Designing a minibinder against GrdX

The target is GrdX, a protein from Clostridia, and the sequence used may represent just one domain of it.

Target sequence: MKTGEYTVITNNPYFLKEPVKGEIRYMNFPPMKILTEARDLIHKGYILITHPLVGGIKPNQTPYRTVILSAGPGPVDIDSVRVIGDSILIMEKFLKVKPIPPMADDIKKDLAFMDYTLIKEALESR

The site combines two loop stretches, around target residues 48–61 and 98–103, with helical surfaces spanning roughly residues 83–97 and 106–125. It mixes hydrophobic side chains with charged ones. The binder has 66 residues arranged in three helices.

Starting binder sequence: MESRATKLFQSLLEKHPEIFSDASEEDLELLKEILKEIKKSNILSSGIFAPFLELAIEYYEEKEKQ

The two are predicted to dock like this:
Amino acid sequence: MKTGEYTVITNNPYFLKEPVKGEIRYMNFPPMKILTEARDLIHKGYILITHPLVGGIKPNQTPYRTVILSAGPGPVDIDSVRVIGDSILIMEKFLKVKPIPPMADDIKKDLAFMDYTLIKEALESR
Amino acid sequence: MESRATKLFQSLLEKHPEIFSDASEEDLELLKEILKEIKKSNILSSGIFAPFLELAIEYYEEKEKQ
Repeated sequence: MKTGEYTVITNNPYFLKEPVKGEIRYMNFPPMKILTEARDLIHKGYILITHPLVGGIKPNQTPYRTVILSAGPGPVDIDSVRVIGDSILIMEKFLKVKPIPPMADDIKKDLAFMDYTLIKEALESR
Repeated sequence: MESRATKLFQSLLEKHPEIFSDASEEDLELLKEILKEIKKSNILSSGIFAPFLELAIEYYEEKEKQ
């Protein structure tokens, strides 16, 4: 598949200002909830386009999480199911070490840009 | 040498060092687990994200030697 419409599950408002190709499903939820929302869609037959852990360094040191899925459902993709499940387990391990701290607006703004930049680069590497 | 990943990493480290302040042994093991998962996955990962994580891991390992 060369290019296509994506389904973007994100809590990062940067995607509202600088959208990528596809449907932006913005959700003001914690990062773990973004992962579980993506998992629910994967179980309905959406396919992972980007790895769920792309977007930051330590998942517990950013308030932002973005997952890019295929444009629409199809047969359930076993690799996507495994990867999203593994990603949720890794996120749980980080959150057990330390919860996501409250952050000043200036650092949140730069973390939103980092998340956006890393996701956009992932899409462009196709 | 001055990839977008390197520039992004250096900019964040300079501007917000608290994000990079400490990495416990547990943090490092988990970061390496993410890198391993990214490298073996058939699912699209950024050509910049794996190098970005490698830079972060190298930074933390050098910090432990000090």

Every structure and outcome described here is computed, and none is measured. Each step makes substitutions in the current lead, the best binder so far, and is judged against it.

Step 1, D27E in the binder's second helix, is predicted to be helpful. The aspartate already forms a salt bridge with target K58. Glutamate keeps that bridge, adds a hydrogen bond to target N60 and lies against target F94 and V97. Its extra methylene probably supplies the reach while preserving the charge. This variant becomes the current lead.

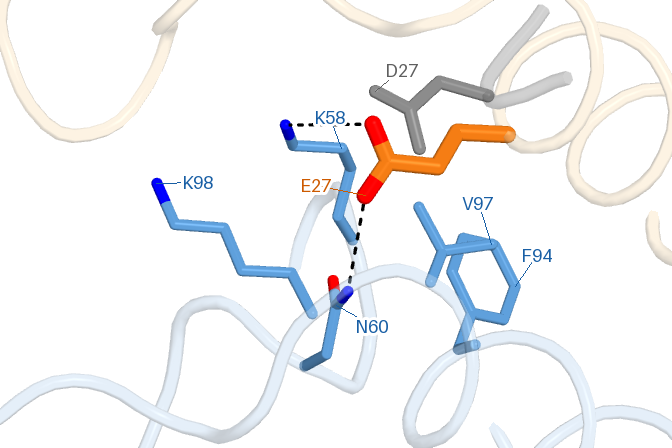
D27E near target K58, N60, F94 and V97, with the old side chain gray, the new one orange and target residues blue. Here and below, any dashes link polar atoms that lie close in one sampled model; a bond that most other predictions lack is treated as absent in the text.

In step 2, R4I/L44R is predicted to be harmless but no improvement. Isoleucine in the first helix gives up the salt bridge to target E121. In the loop before the third helix, arginine trades leucine's contacts with target L48 and V83 for I49, A122 and R126, and hydrogen-bonds to the target backbone. Gains and losses may cancel, and the lead stays.

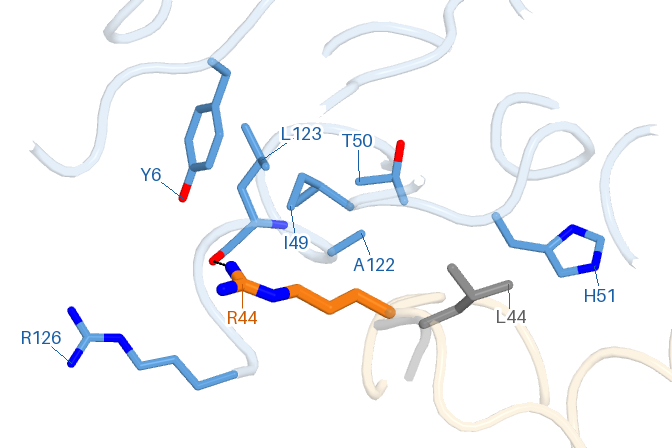
L44R beside target I49, H51, A122, L123 and R126.

Step 3 tries I43H/G47V, with a neutral predicted effect. Binder I43 touches target D79, and binder G47, in the third helix, only grazes target E121, A122 and S125. Neither replacement makes a consistent contact, so little seems to be at stake, and neither is kept.

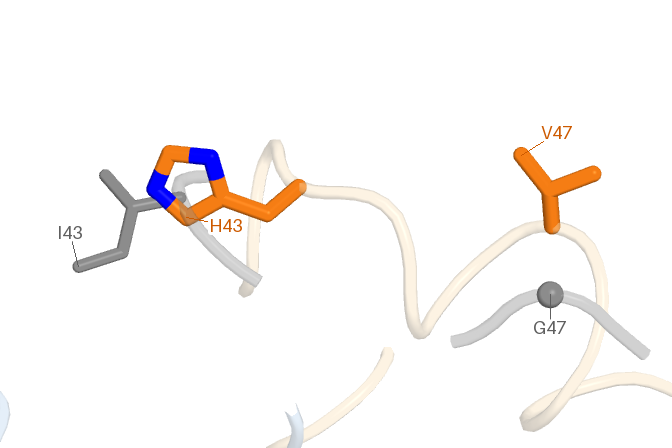
I43H/G47V, with the old binder overlaid on the new pose and no target residue near enough to draw.

The loop substitutions of step 4, I43L/L44I, are predicted to be harmless. Leucine at 43 leaves target D79 for the target's L48–H51 stretch. Isoleucine at 44 loses target L48, H51 and V83 but meets I49 and A122, with a backbone hydrogen bond to I49. The loop rearranges without net gain, and the lead is unchanged.

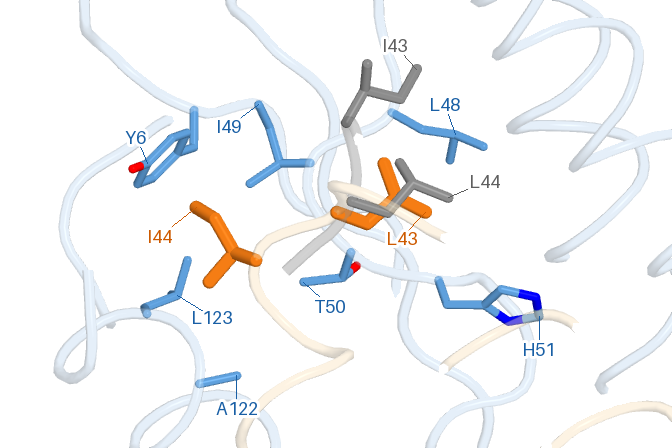
I43L/L44I near target L48, I49, T50, H51 and A122, with the old binder overlaid on the new pose.

For L8F/E18L, step 5, the prediction is neutral. The larger ring at position 8 in the first helix meets target F113 and M114 instead of L118, while loop position 18 loses contact with target I107. One hydrophobic contact patch is exchanged for another, and the pair is dropped.

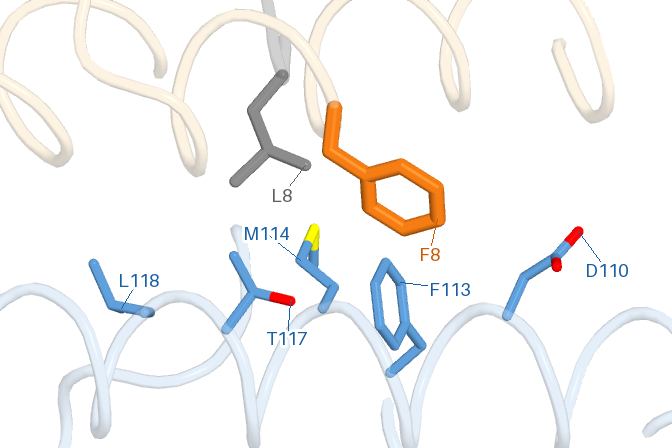
L8F among target F113, M114, T117 and L118.

Step 6, I43L/A56I, is predicted to be helpful. Binder L43 again moves from target D79 to the L48–H51 stretch. In the third helix, isoleucine rests against target I57, which alanine scarcely reached. Both plausibly bury more hydrophobic surface, but neither is tested alone, so the credit belongs to the pair. Both enter the current lead.

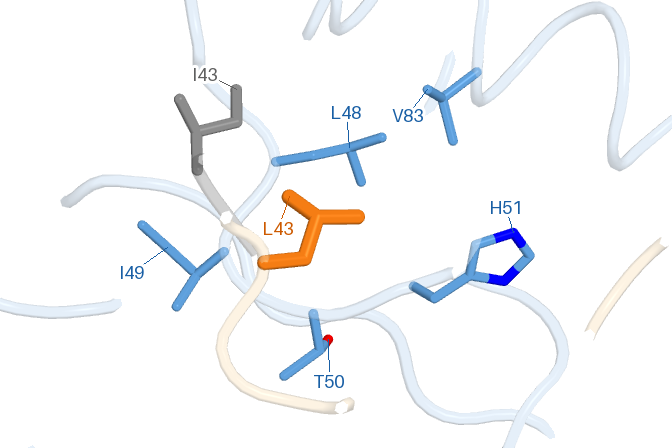
I43L against target L48, I49, T50 and H51, with the old binder overlaid on the new pose.

F49W, step 7, is predicted to be harmful. In the binder's third helix, tryptophan retains phenylalanine's contacts with target V54 and L118 and adds G55. These contacts do not explain the setback, although the double ring may be too bulky for the space. The lead keeps F49.

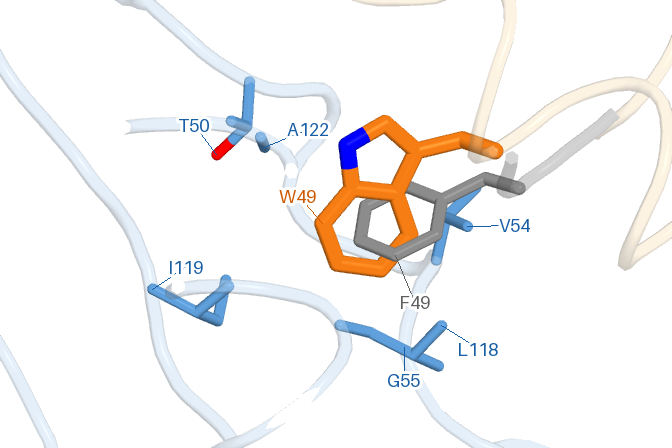
F49W among target V54, G55, L118 and A122.

Step 8 combines L12V/S45G and is predicted to be harmless. The smaller valine in the first helix still reaches target M114. Glycine in the loop gives up serine's hydrogen bond to the backbone of target H51 and merely brushes A122 and S125. That bond appears dispensable, but with no gain the pair is set aside.

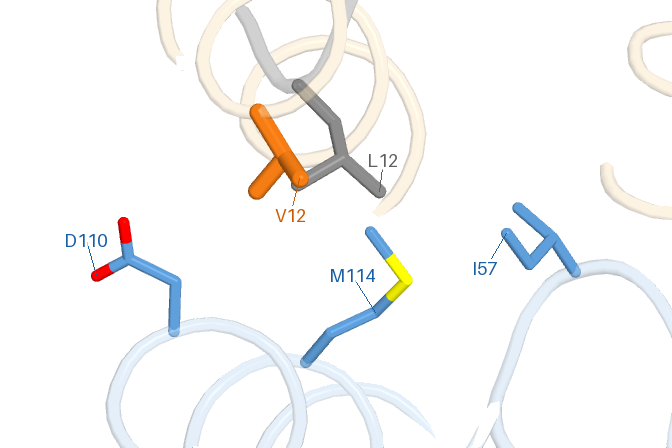
L12V near target I57, D110 and M114.

In step 9, E37S in the second helix is predicted to be neutral. Serine keeps the hydrogen bond to target H51, loses contact with target V83 and removes a negative charge close to target D86. Relief of that repulsion may be offset by the lost contact. The glutamate stays.

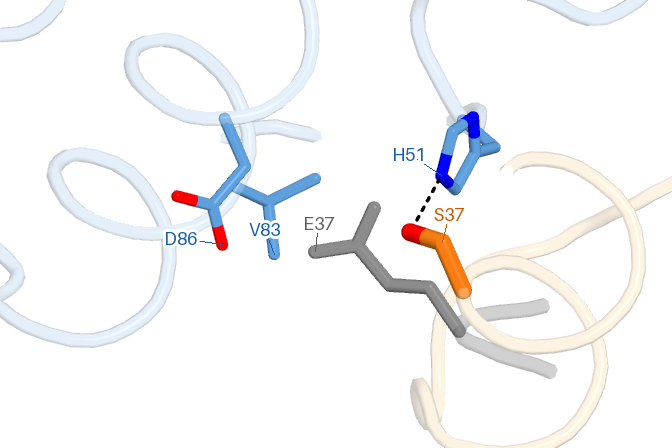
E37S near target H51, V83 and D86.

Step 10, I34A/I38V, shrinks two side chains in the second helix and is predicted to be harmful. Binder I34 sits against target L53, I90 and F94, whereas alanine hardly reaches the first two and loses the third. Valine at 38 still touches target H51. An underfilled hydrophobic patch at 34 is the likelier cause, though the substitutions are not separated. Both isoleucines remain.

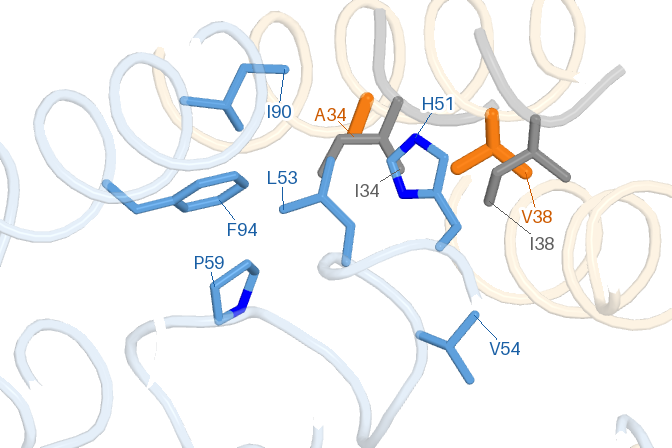
I34A/I38V facing target H51, L53, I90 and F94.

The two methionines of step 11, E37M/F49M, are predicted to be harmless. M37 loses the hydrogen bond to target H51 but lies along H51, V83 and D86 without charge repulsion. M49 preserves contact with target V54 and L118 and adds I119. A flexible nonpolar chain seems acceptable at both positions, but the lead is not replaced.

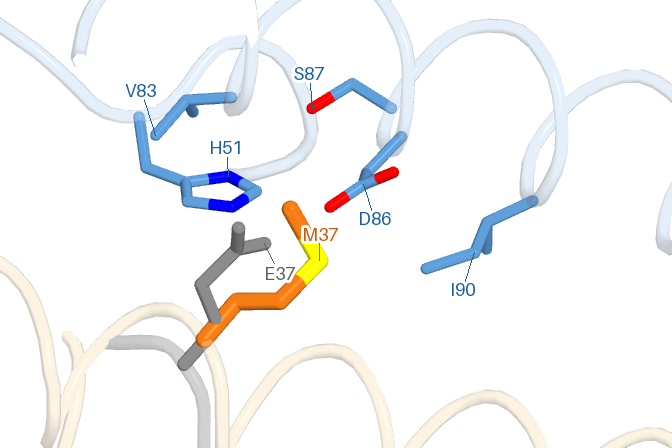
E37M alongside target H51, V83 and D86.

Step 12 introduces I19F/S45G, which is predicted to be helpful. In the loop after the first helix, I19 touches target I57. Phenylalanine instead reaches target Q61, P101, M103 and I107, and its backbone hydrogen-bonds to Q61. G45 again gives up the bond to target H51. Since S45G brought no gain alongside L12V, the ring's broader hydrophobic contact is the more plausible explanation, although I19F is never tested alone. Both are carried forward.

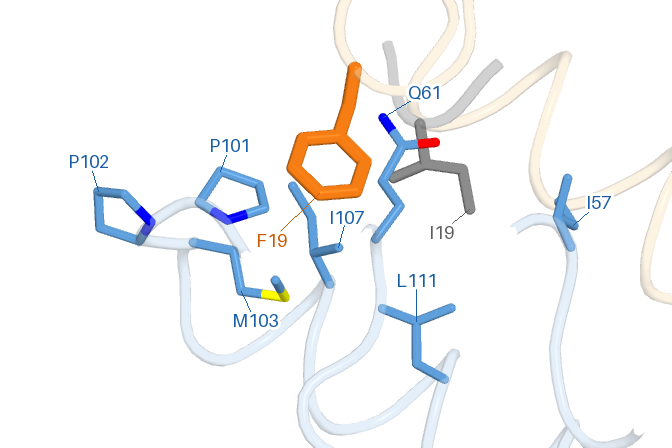
I19F among target Q61, P101, M103 and I107.

Step 13 repeats E37S on this newer lead, and the predicted effect is neutral. Serine again preserves the hydrogen bond to target H51 and removes the charge near target D86. That repulsion appears to cost little, and E37 is retained.

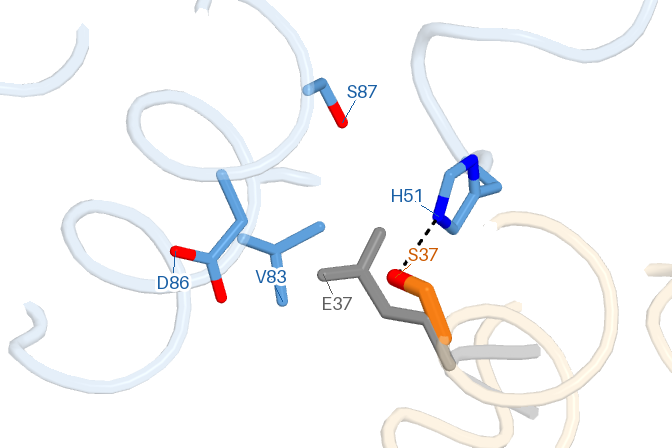
E37S beside target H51, V83, D86 and S87.

L44A, step 14, is predicted to be harmful. Alanine keeps the backbone hydrogen bond to target I49, adds one to H51 and touches T50 and R126. However, it loses leucine's packing against target I49, A122 and L123. Arginine and isoleucine, both tolerated in earlier pairs, reached I49 and A122, which suggests that this position needs side-chain bulk as well as backbone pairing. L44 stays.

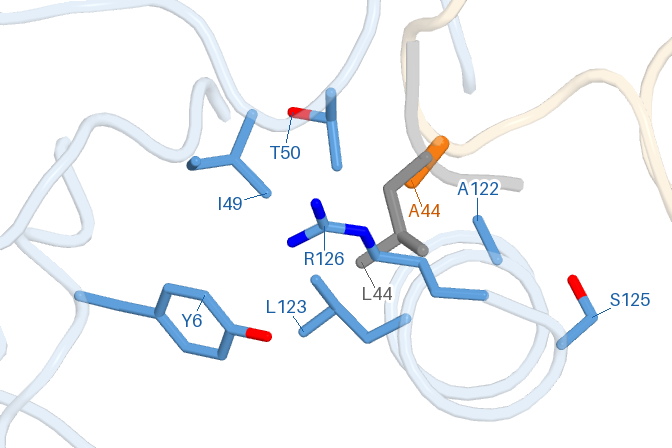
L44A near target I49, T50, A122, L123 and R126.

In step 15, F9M/F49H is predicted to be helpful. Methionine in the first helix keeps the contact with target I57 and adds M114. Histidine at 49 still touches target V54, but replaces phenylalanine's packing against L118 and A122 with a hydrogen bond to the L118 backbone. A compact polar ring may suit a space bordered by backbone, though the two contributions cannot be separated. This variant becomes the current lead.

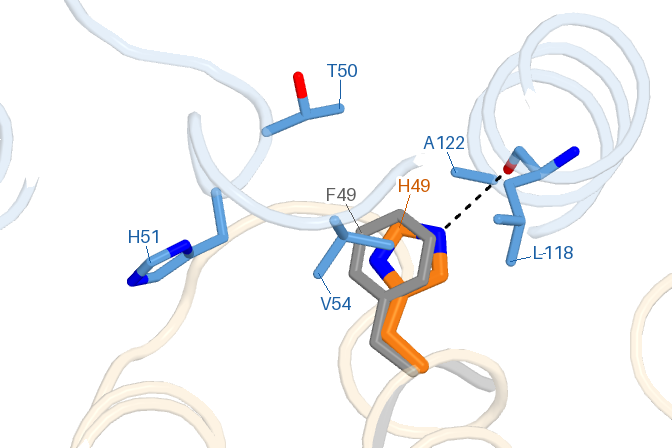
F49H among target V54, L118 and A122.

Step 16, S11R/I48N, is predicted to be harmful. Position 11 in the first helix has no consistent target contact with either side chain. In the third helix, asparagine loses isoleucine's contact with target E121. Binder H49 also loses its hydrogen bond, and binder F52 its contact with target G56. Asparagine, a poor helix former, may unsettle this region, but it is not tested alone. The pair is discarded.

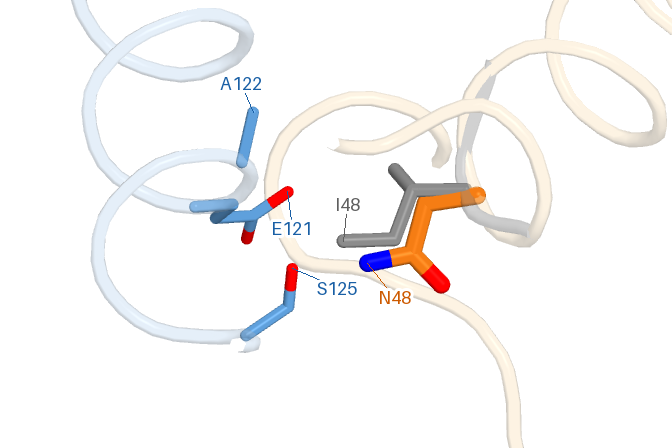
I48N near target E121, A122 and S125.

The best design is therefore that of step 15, carrying F9M/I19F/D27E/I43L/S45G/F49H/A56I. It is predicted to be far better than the starting binder, and its interface is modelled with confidence.

Final binder sequence: MESRATKLMQSLLEKHPEFFSDASEEELELLKEILKEIKKSNLLGSGIHAPFLELIIEYYEEKEKQ

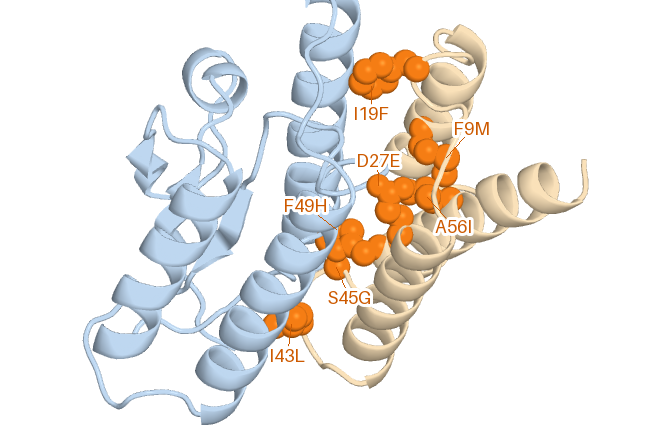
The final complex, with the target pale blue, the binder pale orange and side chains that differ from the start shown as orange spheres.

For this target, the predictions favor well-filled hydrophobic patches with a few polar anchors. Binder position 27 prefers glutamate, which pairs with target K58 and reaches N60. Position 34 appears to need a substantial aliphatic side chain against target L53, I90 and F94, and position 44 enough bulk to reach target I49 and A122. The favored combinations place leucine at 43 along target L48–H51, an aromatic ring at 19 by target P101, M103 and I107, and methionine at 9 and isoleucine at 56 against target I57. Position 49, by target V54 and L118, accepts phenylalanine, methionine or histidine, the last appearing in the best design, while position 37 tolerates varied chemistry. The predictions argue against tryptophan at 49 and alanine at 44 and, less certainly because they come from paired substitutions, against alanine at 34 and asparagine at 48.